Biochemist: The target is UDP-N-acetyl-D-mannosamine dehydrogenase from Methanomicrobia, and the starting design is a 93-residue minibinder.

Target sequence: MKNKTVCVVGLGYVGLPLAKAFSKHLKVIGFDVDEEKIEKLCSDNNEENIEFTTDPSRIKQANFVLVCVPTPVTKSNLRSRIRDM

Starting binder: DDEWITRRINLGGSNEEEEFLRELADAFLERAKRTGRPKLVILYSERSNLFIIVGLESLVERAAEVVLEIENAPEHIEEGANRVIEVWEEADQ

Folding the sequences together gives this model.
Amino acid sequence: MKNKTVCVVGLGYVGLPLAKAFSKHLKVIGFDVDEEKIEKLCSDNNEENIEFTTDPSRIKQANFVLVCVPTPVTKSNLRSRIRDM
Amino acid sequence: DDEWITRRINLGGSNEEEEFLRELADAFLERAKRTGRPKLVILYSERSNLFIIVGLESLVERAAEVVLEIENAPEHIEEGANRVIEVWEEADQ
């Protein structure tokens, strides 16, 4: 399983804790459309198994995907980002 | 023979976000049929208490069993993650 990557899409109240739980066992890509949130997560992150990004092309690199629905404000951004992948 | 399917599980919530989740599910399904990845996608709306699971039928059925057994509480997040990892491990056999 350490060669497998899971992408968690949406790093809100449910998604972020799940991404951190997965990172204890797998490589994790945490994706969110909120650039300020990702920037803060990246600056605070010192874990090797989890990576945070706004780049939707990273979603297609994952073997498994979990989507946690974002806030209403970011839904349209997420819709377009998923369609571009 | 294992087919690509979509499964809906509503745990007593609303249908408010269902259209949004189905739209995302369709996008993942189209990609999975074309490229073989991802083999399993789980989409969840806490507000609607609604899951949509996309993937190969045998994996979707296994993931659905996990979803139906998970209590909706924060202390069960890590346990649910471990159970989903087990499903993903079986997918790579």
């Amino acid at each position: 399983m350490k060669n497998k990557t899971v992408c968690v899409v949406g790093l809100g109240y449910v998604g972020l804790p799940l991404a951190k739980a997965f990172s204890k066992h797998l490589k994790v890509i945490g994706f969110d459309v909120d650039e300020e949130k990702i920037e803060k997560l990246c600056s605070d992150n010192n874990e090797e198994n989890i990576e945070f990004t706004t780049d939707p092309s990273r979603i297609k690199q994952a073997n498994f995907v979990l989507v946690c629905v974002p806030t209403p404000v970011t839904k349209s951004n997420l819709r377009s980002r998923i369609r571009d992948m | 023979d294992d087919e690509w399917i979509t499964r809906r599980i509503n745990l007593g919530g609303s249908n408010e976000e269902e259209e949004f989740l189905r739209e995302l599910a369709d996008a993942f399904l189209e990609r999975a049929k074309r490229t073989g990845r991802p083999k399993l996608v789980i989409l969840y709306s806490e507000r609607s208490n609604l899951f949509i699971i996309v993937g190969l039928e045998s994996l979707v059925e296994r993931a659905a069993e996990v979803v139906l057994e998970i209590e909706n509480a924060p202390e069960h997040i890590e346990e649910g993650a471990n159970r989903v990892i087990e499903v993903w491990e079986e997918a790579d056999q």

What does the site look like?

Structural biologist: A binder strand pairs with the target's backbone at Val65, Val67 and Val69. The binder's first helix lies against target Lys75, Arg79 and Ile82, while its third covers a patch around target Phe22. All structures and outcomes here are computed, not measured.

Biochemist: Which way does W88M shift affinity?

Structural biologist: Sharply upward, by prediction, and this design becomes the baseline. In the third helix, Trp88 contacts target Met1, Val6, Phe22, Leu26 and Phe64. Methionine keeps Val6, Phe22 and Phe64, so a flexible chain may fit this hydrophobic patch more comfortably than a rigid indole.

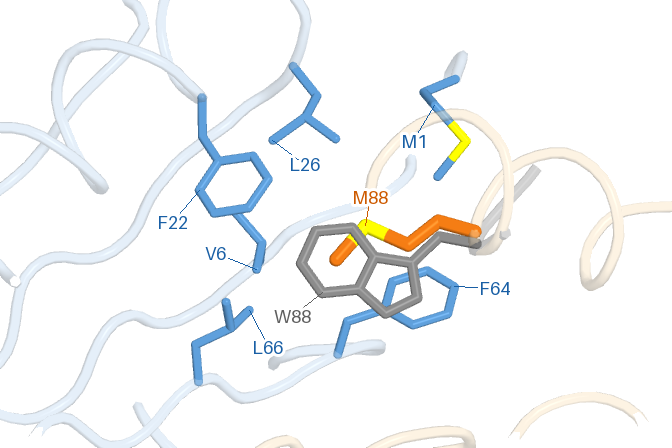
W88M beside target Val6, Phe22 and Phe64, with the old side chain gray, the new one orange and target residues blue. Dashes in these pictures mark polar contacts in a single prediction; the discussion ignores those that don't recur across predictions.

Biochemist: Does L40V strengthen binding?

Structural biologist: No, predicted binding gets far weaker. Leu40, on the pairing strand, rests against target Phe64 and forms a backbone hydrogen bond with target Val65. The valine design cannot be placed reliably, so lost reach toward Phe64 is only a possible explanation.

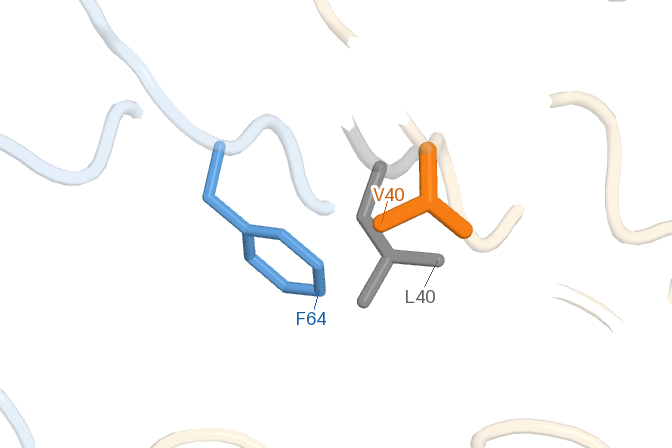
L40V with target Phe64.

Biochemist: Where does L24V stand relative to the baseline?

Structural biologist: Far behind in predicted binding. Leu24, in the first helix, sits against target Ile82, which valine hardly reaches. The shorter side chain probably leaves the hydrophobic packing loose.

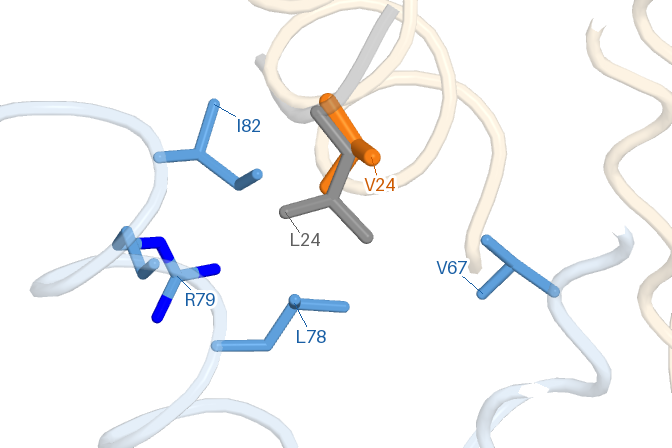
L24V near target Leu78, Arg79 and Ile82.

Biochemist: True or false: R31K strengthens binding.

Structural biologist: False; binding is expected to weaken. Arg31, in the first helix, contacts target Lys60 despite their like charges. Lysine instead touches target Met85 and hydrogen-bonds to its backbone, while binder Met88 loses target Phe22. These mixed changes give no clear cause.

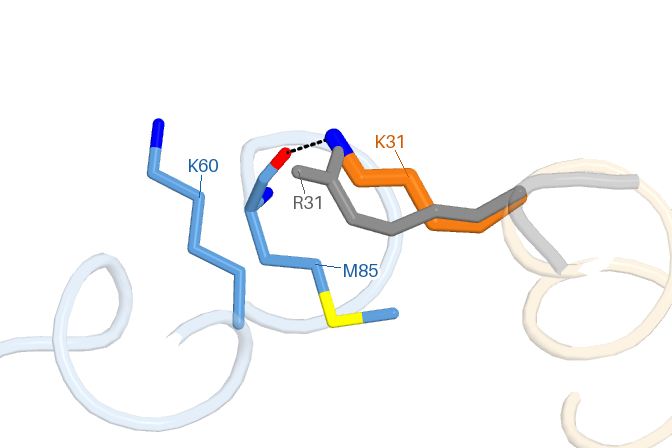
R31K with target Lys60 and Met85.

Biochemist: In which direction does R37E move affinity?

Structural biologist: Upward in the prediction, and the edit joins the baseline. This loop residue trades a hydrogen bond to the backbone of target Gln61 for one to target Asn63. Binder Lys39 gains contact with target Phe64, and binder Arg31 no longer holds its charge close to target Lys60. Reduced repulsion may contribute.

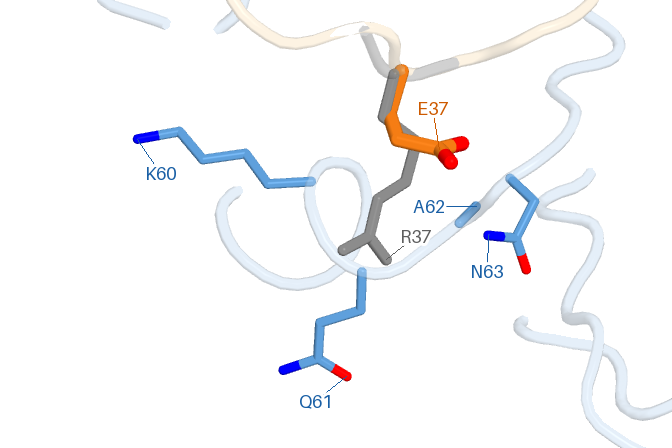
R37E near target Lys60, Gln61 and Asn63.

Biochemist: Does E17D make binding stronger?

Structural biologist: No, modelled binding is much weaker. Either acid at this first-helix position forms a salt bridge with target Lys75. Aspartate's shorter reach might strain that pairing, but the contacts don't explain so large a loss.

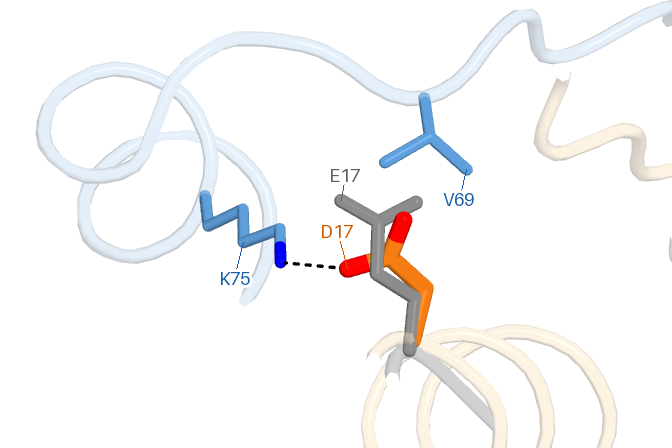
E17D with target Val69 and Lys75.

Biochemist: How does I42V compare with the baseline?

Structural biologist: Its computed binding falls far behind. Valine keeps the strand's backbone hydrogen bonds to target Val65 and Val67 and even adds contact with target Leu66. However, binder Glu37, Lys39 and Met88 all lose interactions, suggesting that the smaller side chain alters how the binder sits.

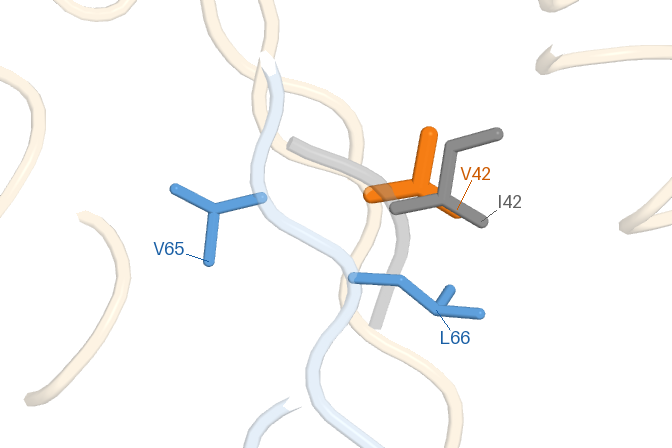
I42V beside target Val65 and Leu66.

Biochemist: True or false: I77Y improves binding.

Structural biologist: False; predicted binding weakens. Ile77, in the third helix, meets target Pro17 and Leu18. Tyrosine keeps both and adds target Val14, but binder Glu37, Lys39 and Met88 again lose interactions. Accommodating the ring may disturb the fit elsewhere.

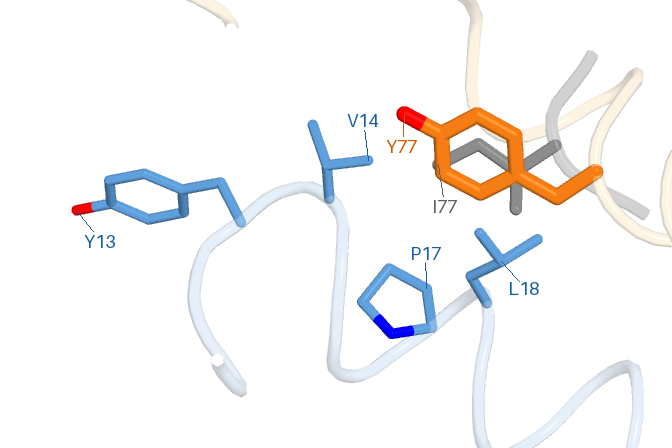
I77Y with target Val14, Pro17 and Leu18.

Biochemist: Predict how D92E shifts affinity.

Structural biologist: Downward; affinity is expected to drop. Asp92, in the third helix, touches target Met1 and forms a salt bridge with target Lys4. Glutamate preserves the bridge but loses Met1, so the shorter acid seems to fit better.

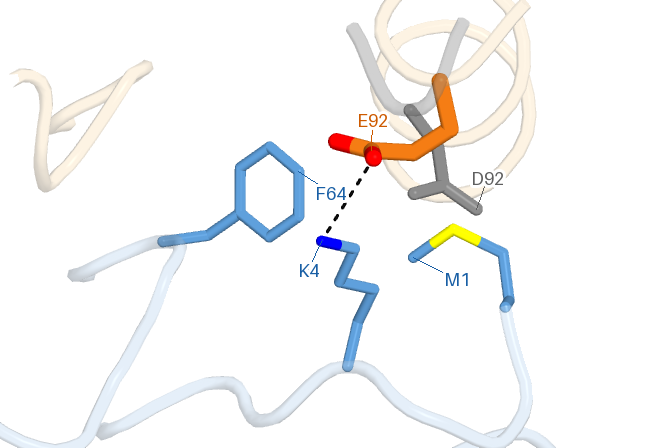
D92E near target Met1 and Lys4.

Biochemist: Does I85Y strengthen binding?

Structural biologist: No, predicted binding stays about the same, and Ile85 remains. Here in the third helix, isoleucine contacts target Phe22 and His25. Tyrosine keeps His25 and exchanges Phe22 for target Met1 and Leu26, apparently an even trade.

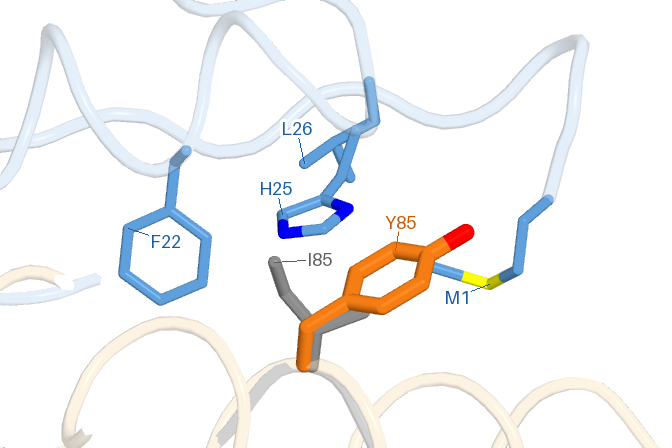
I85Y among target Met1, Phe22, His25 and Leu26.

Biochemist: Where does A27I stand against the baseline?

Structural biologist: Ahead in predicted binding, so it is carried forward. Ala27, in the first helix, only grazes target Ile82. Isoleucine settles against both Ile82 and target Arg83, probably burying nonpolar surface that alanine leaves uncovered.

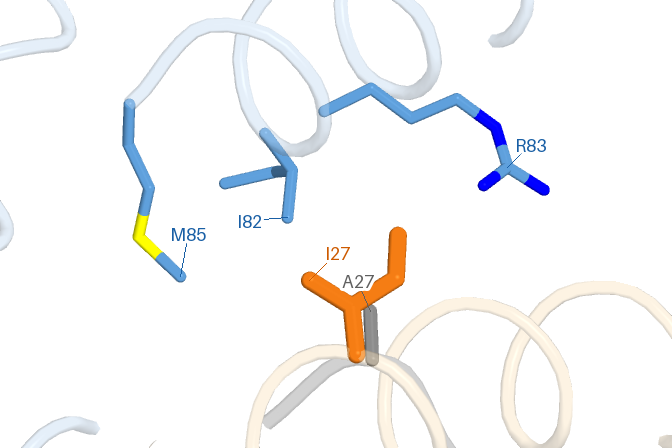
A27I beside target Ile82 and Arg83.

Biochemist: True or false: E37D tightens binding.

Structural biologist: False; computed binding is essentially unchanged, so Glu37 stays. Aspartate loses the loop residue's packing against target Asn63 but still hydrogen-bonds to it. That bond or the negative charge may matter more than length.

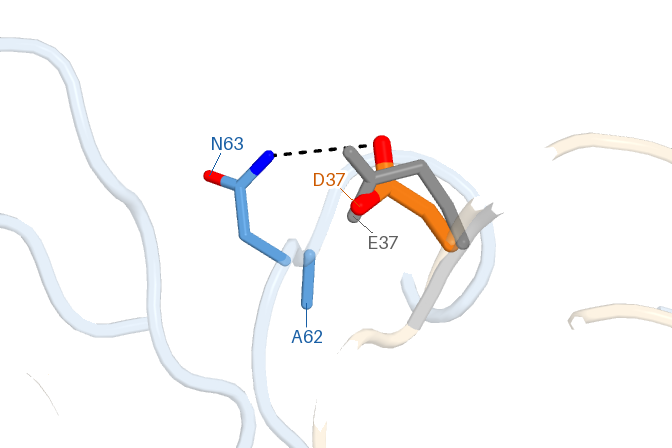
E37D with target Ala62 and Asn63.

Biochemist: Which way does affinity go with E46L?

Structural biologist: Steeply downward, by prediction. Glu46, in a binder loop, only brushes target Val14, and leucine makes just glancing contact with target Tyr13 and Val14. Leaving a hydrophobic group exposed could be costly, though these contacts don't account for the size of the drop.

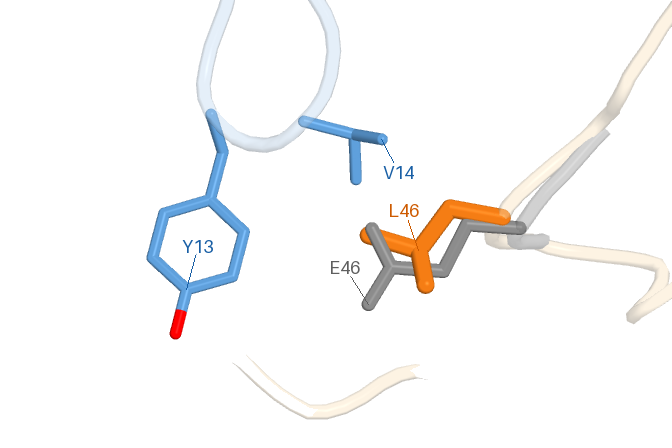
E46L near target Tyr13 and Val14.

Biochemist: Does F20W give stronger binding?

Structural biologist: No, modelled binding gets weaker. Phe20, in the first helix, nestles among target Val69, Lys75, Leu78 and Arg79. Tryptophan keeps only Lys75 and Leu78, and binder Leu21 also loses Val69. The larger ring may be too bulky to seat well.

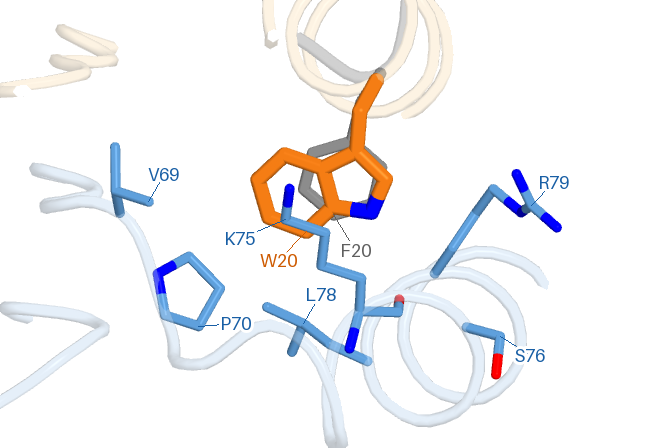
F20W among target Val69, Lys75, Leu78 and Arg79.

Biochemist: Where does F20L fall relative to the baseline?

Structural biologist: Level in predicted binding, and Phe20 is retained. Leucine keeps target Lys75 and Arg79 while giving up Val69 and Leu78. An aromatic ring therefore seems unnecessary, and tryptophan's problem is more plausibly bulk than lost contacts alone.

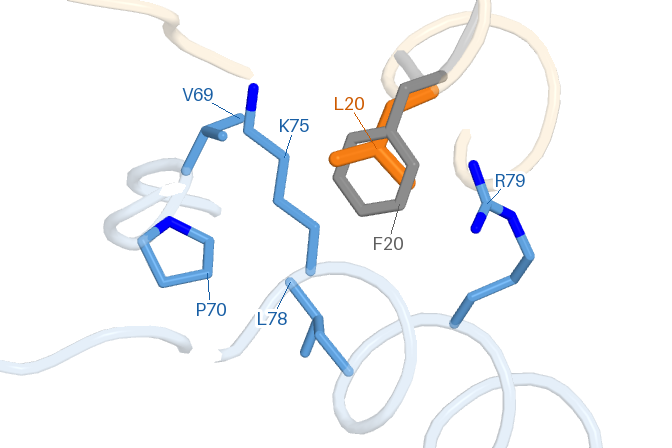
F20L with target Val69, Lys75, Leu78 and Arg79.

Biochemist: True or false: L43I strengthens binding.

Structural biologist: False; expected binding is about the same, so Leu43 stays. Both isomers contact target Val67 from the pairing strand, which suggests that either branching pattern suits this spot.

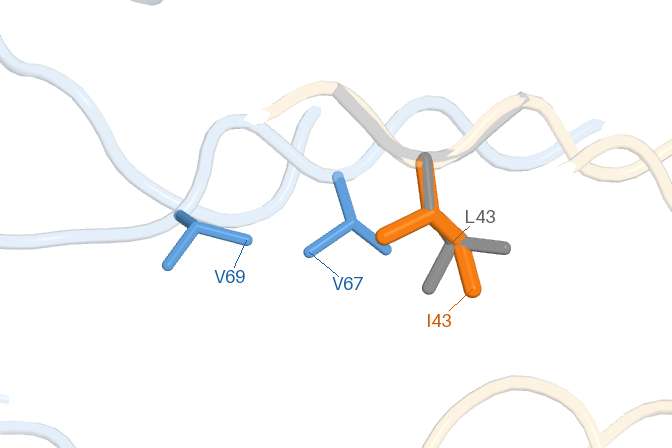
L43I beside target Val67 and Val69.

Biochemist: Which design is best overall?

Structural biologist: The one combining W88M, R37E and A27I. Its predicted binding is far better than the starting design's, and its interface is modelled with confidence.

Its sequence: DDEWITRRINLGGSNEEEEFLRELADIFLERAKRTGEPKLVILYSERSNLFIIVGLESLVERAAEVVLEIENAPEHIEEGANRVIEVMEEADQ

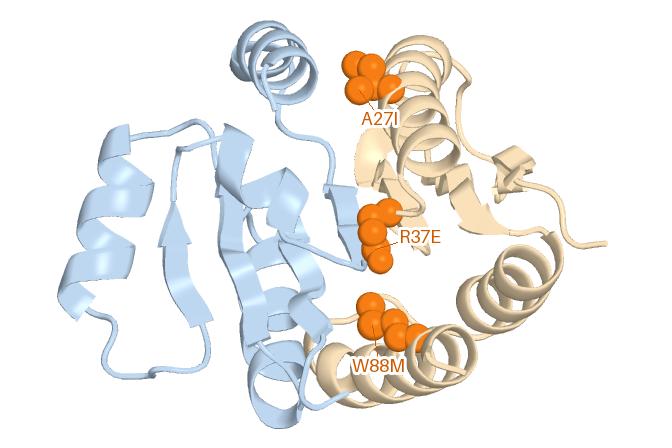
The final complex, with the target pale blue, the binder pale orange, and binder Ile27, Glu37 and Met88 side chains as orange spheres.

Biochemist: What does this target want from a binder?

Structural biologist: The predictions favor a strand paired with the target's backbone from Val65 to Val69, flanked by helices bearing well-sized hydrophobic side chains. On the binder's strand, that means Leu40, Ile42, and leucine or isoleucine at 43. Its first helix does best with phenylalanine or leucine at 20, plus Leu24 and Ile27 against target Ile82. Its third favors Ile77 and a flexible Met88 against target Phe22 and Phe64, while 85 accepts isoleucine or tyrosine.

Around that core, they favor binder acids: Glu17 facing target Lys75, Asp92 facing target Lys4, either acid at 37 beside target Asn63, and Glu46 in its loop. They disfavor shortening binder positions 24, 40 or 42 to valine, placing tryptophan at 20 or 88, and using tyrosine at 77 or leucine at 46. Keeping the charge is no guarantee either, since E17D, R31K and D92E all lower predicted affinity.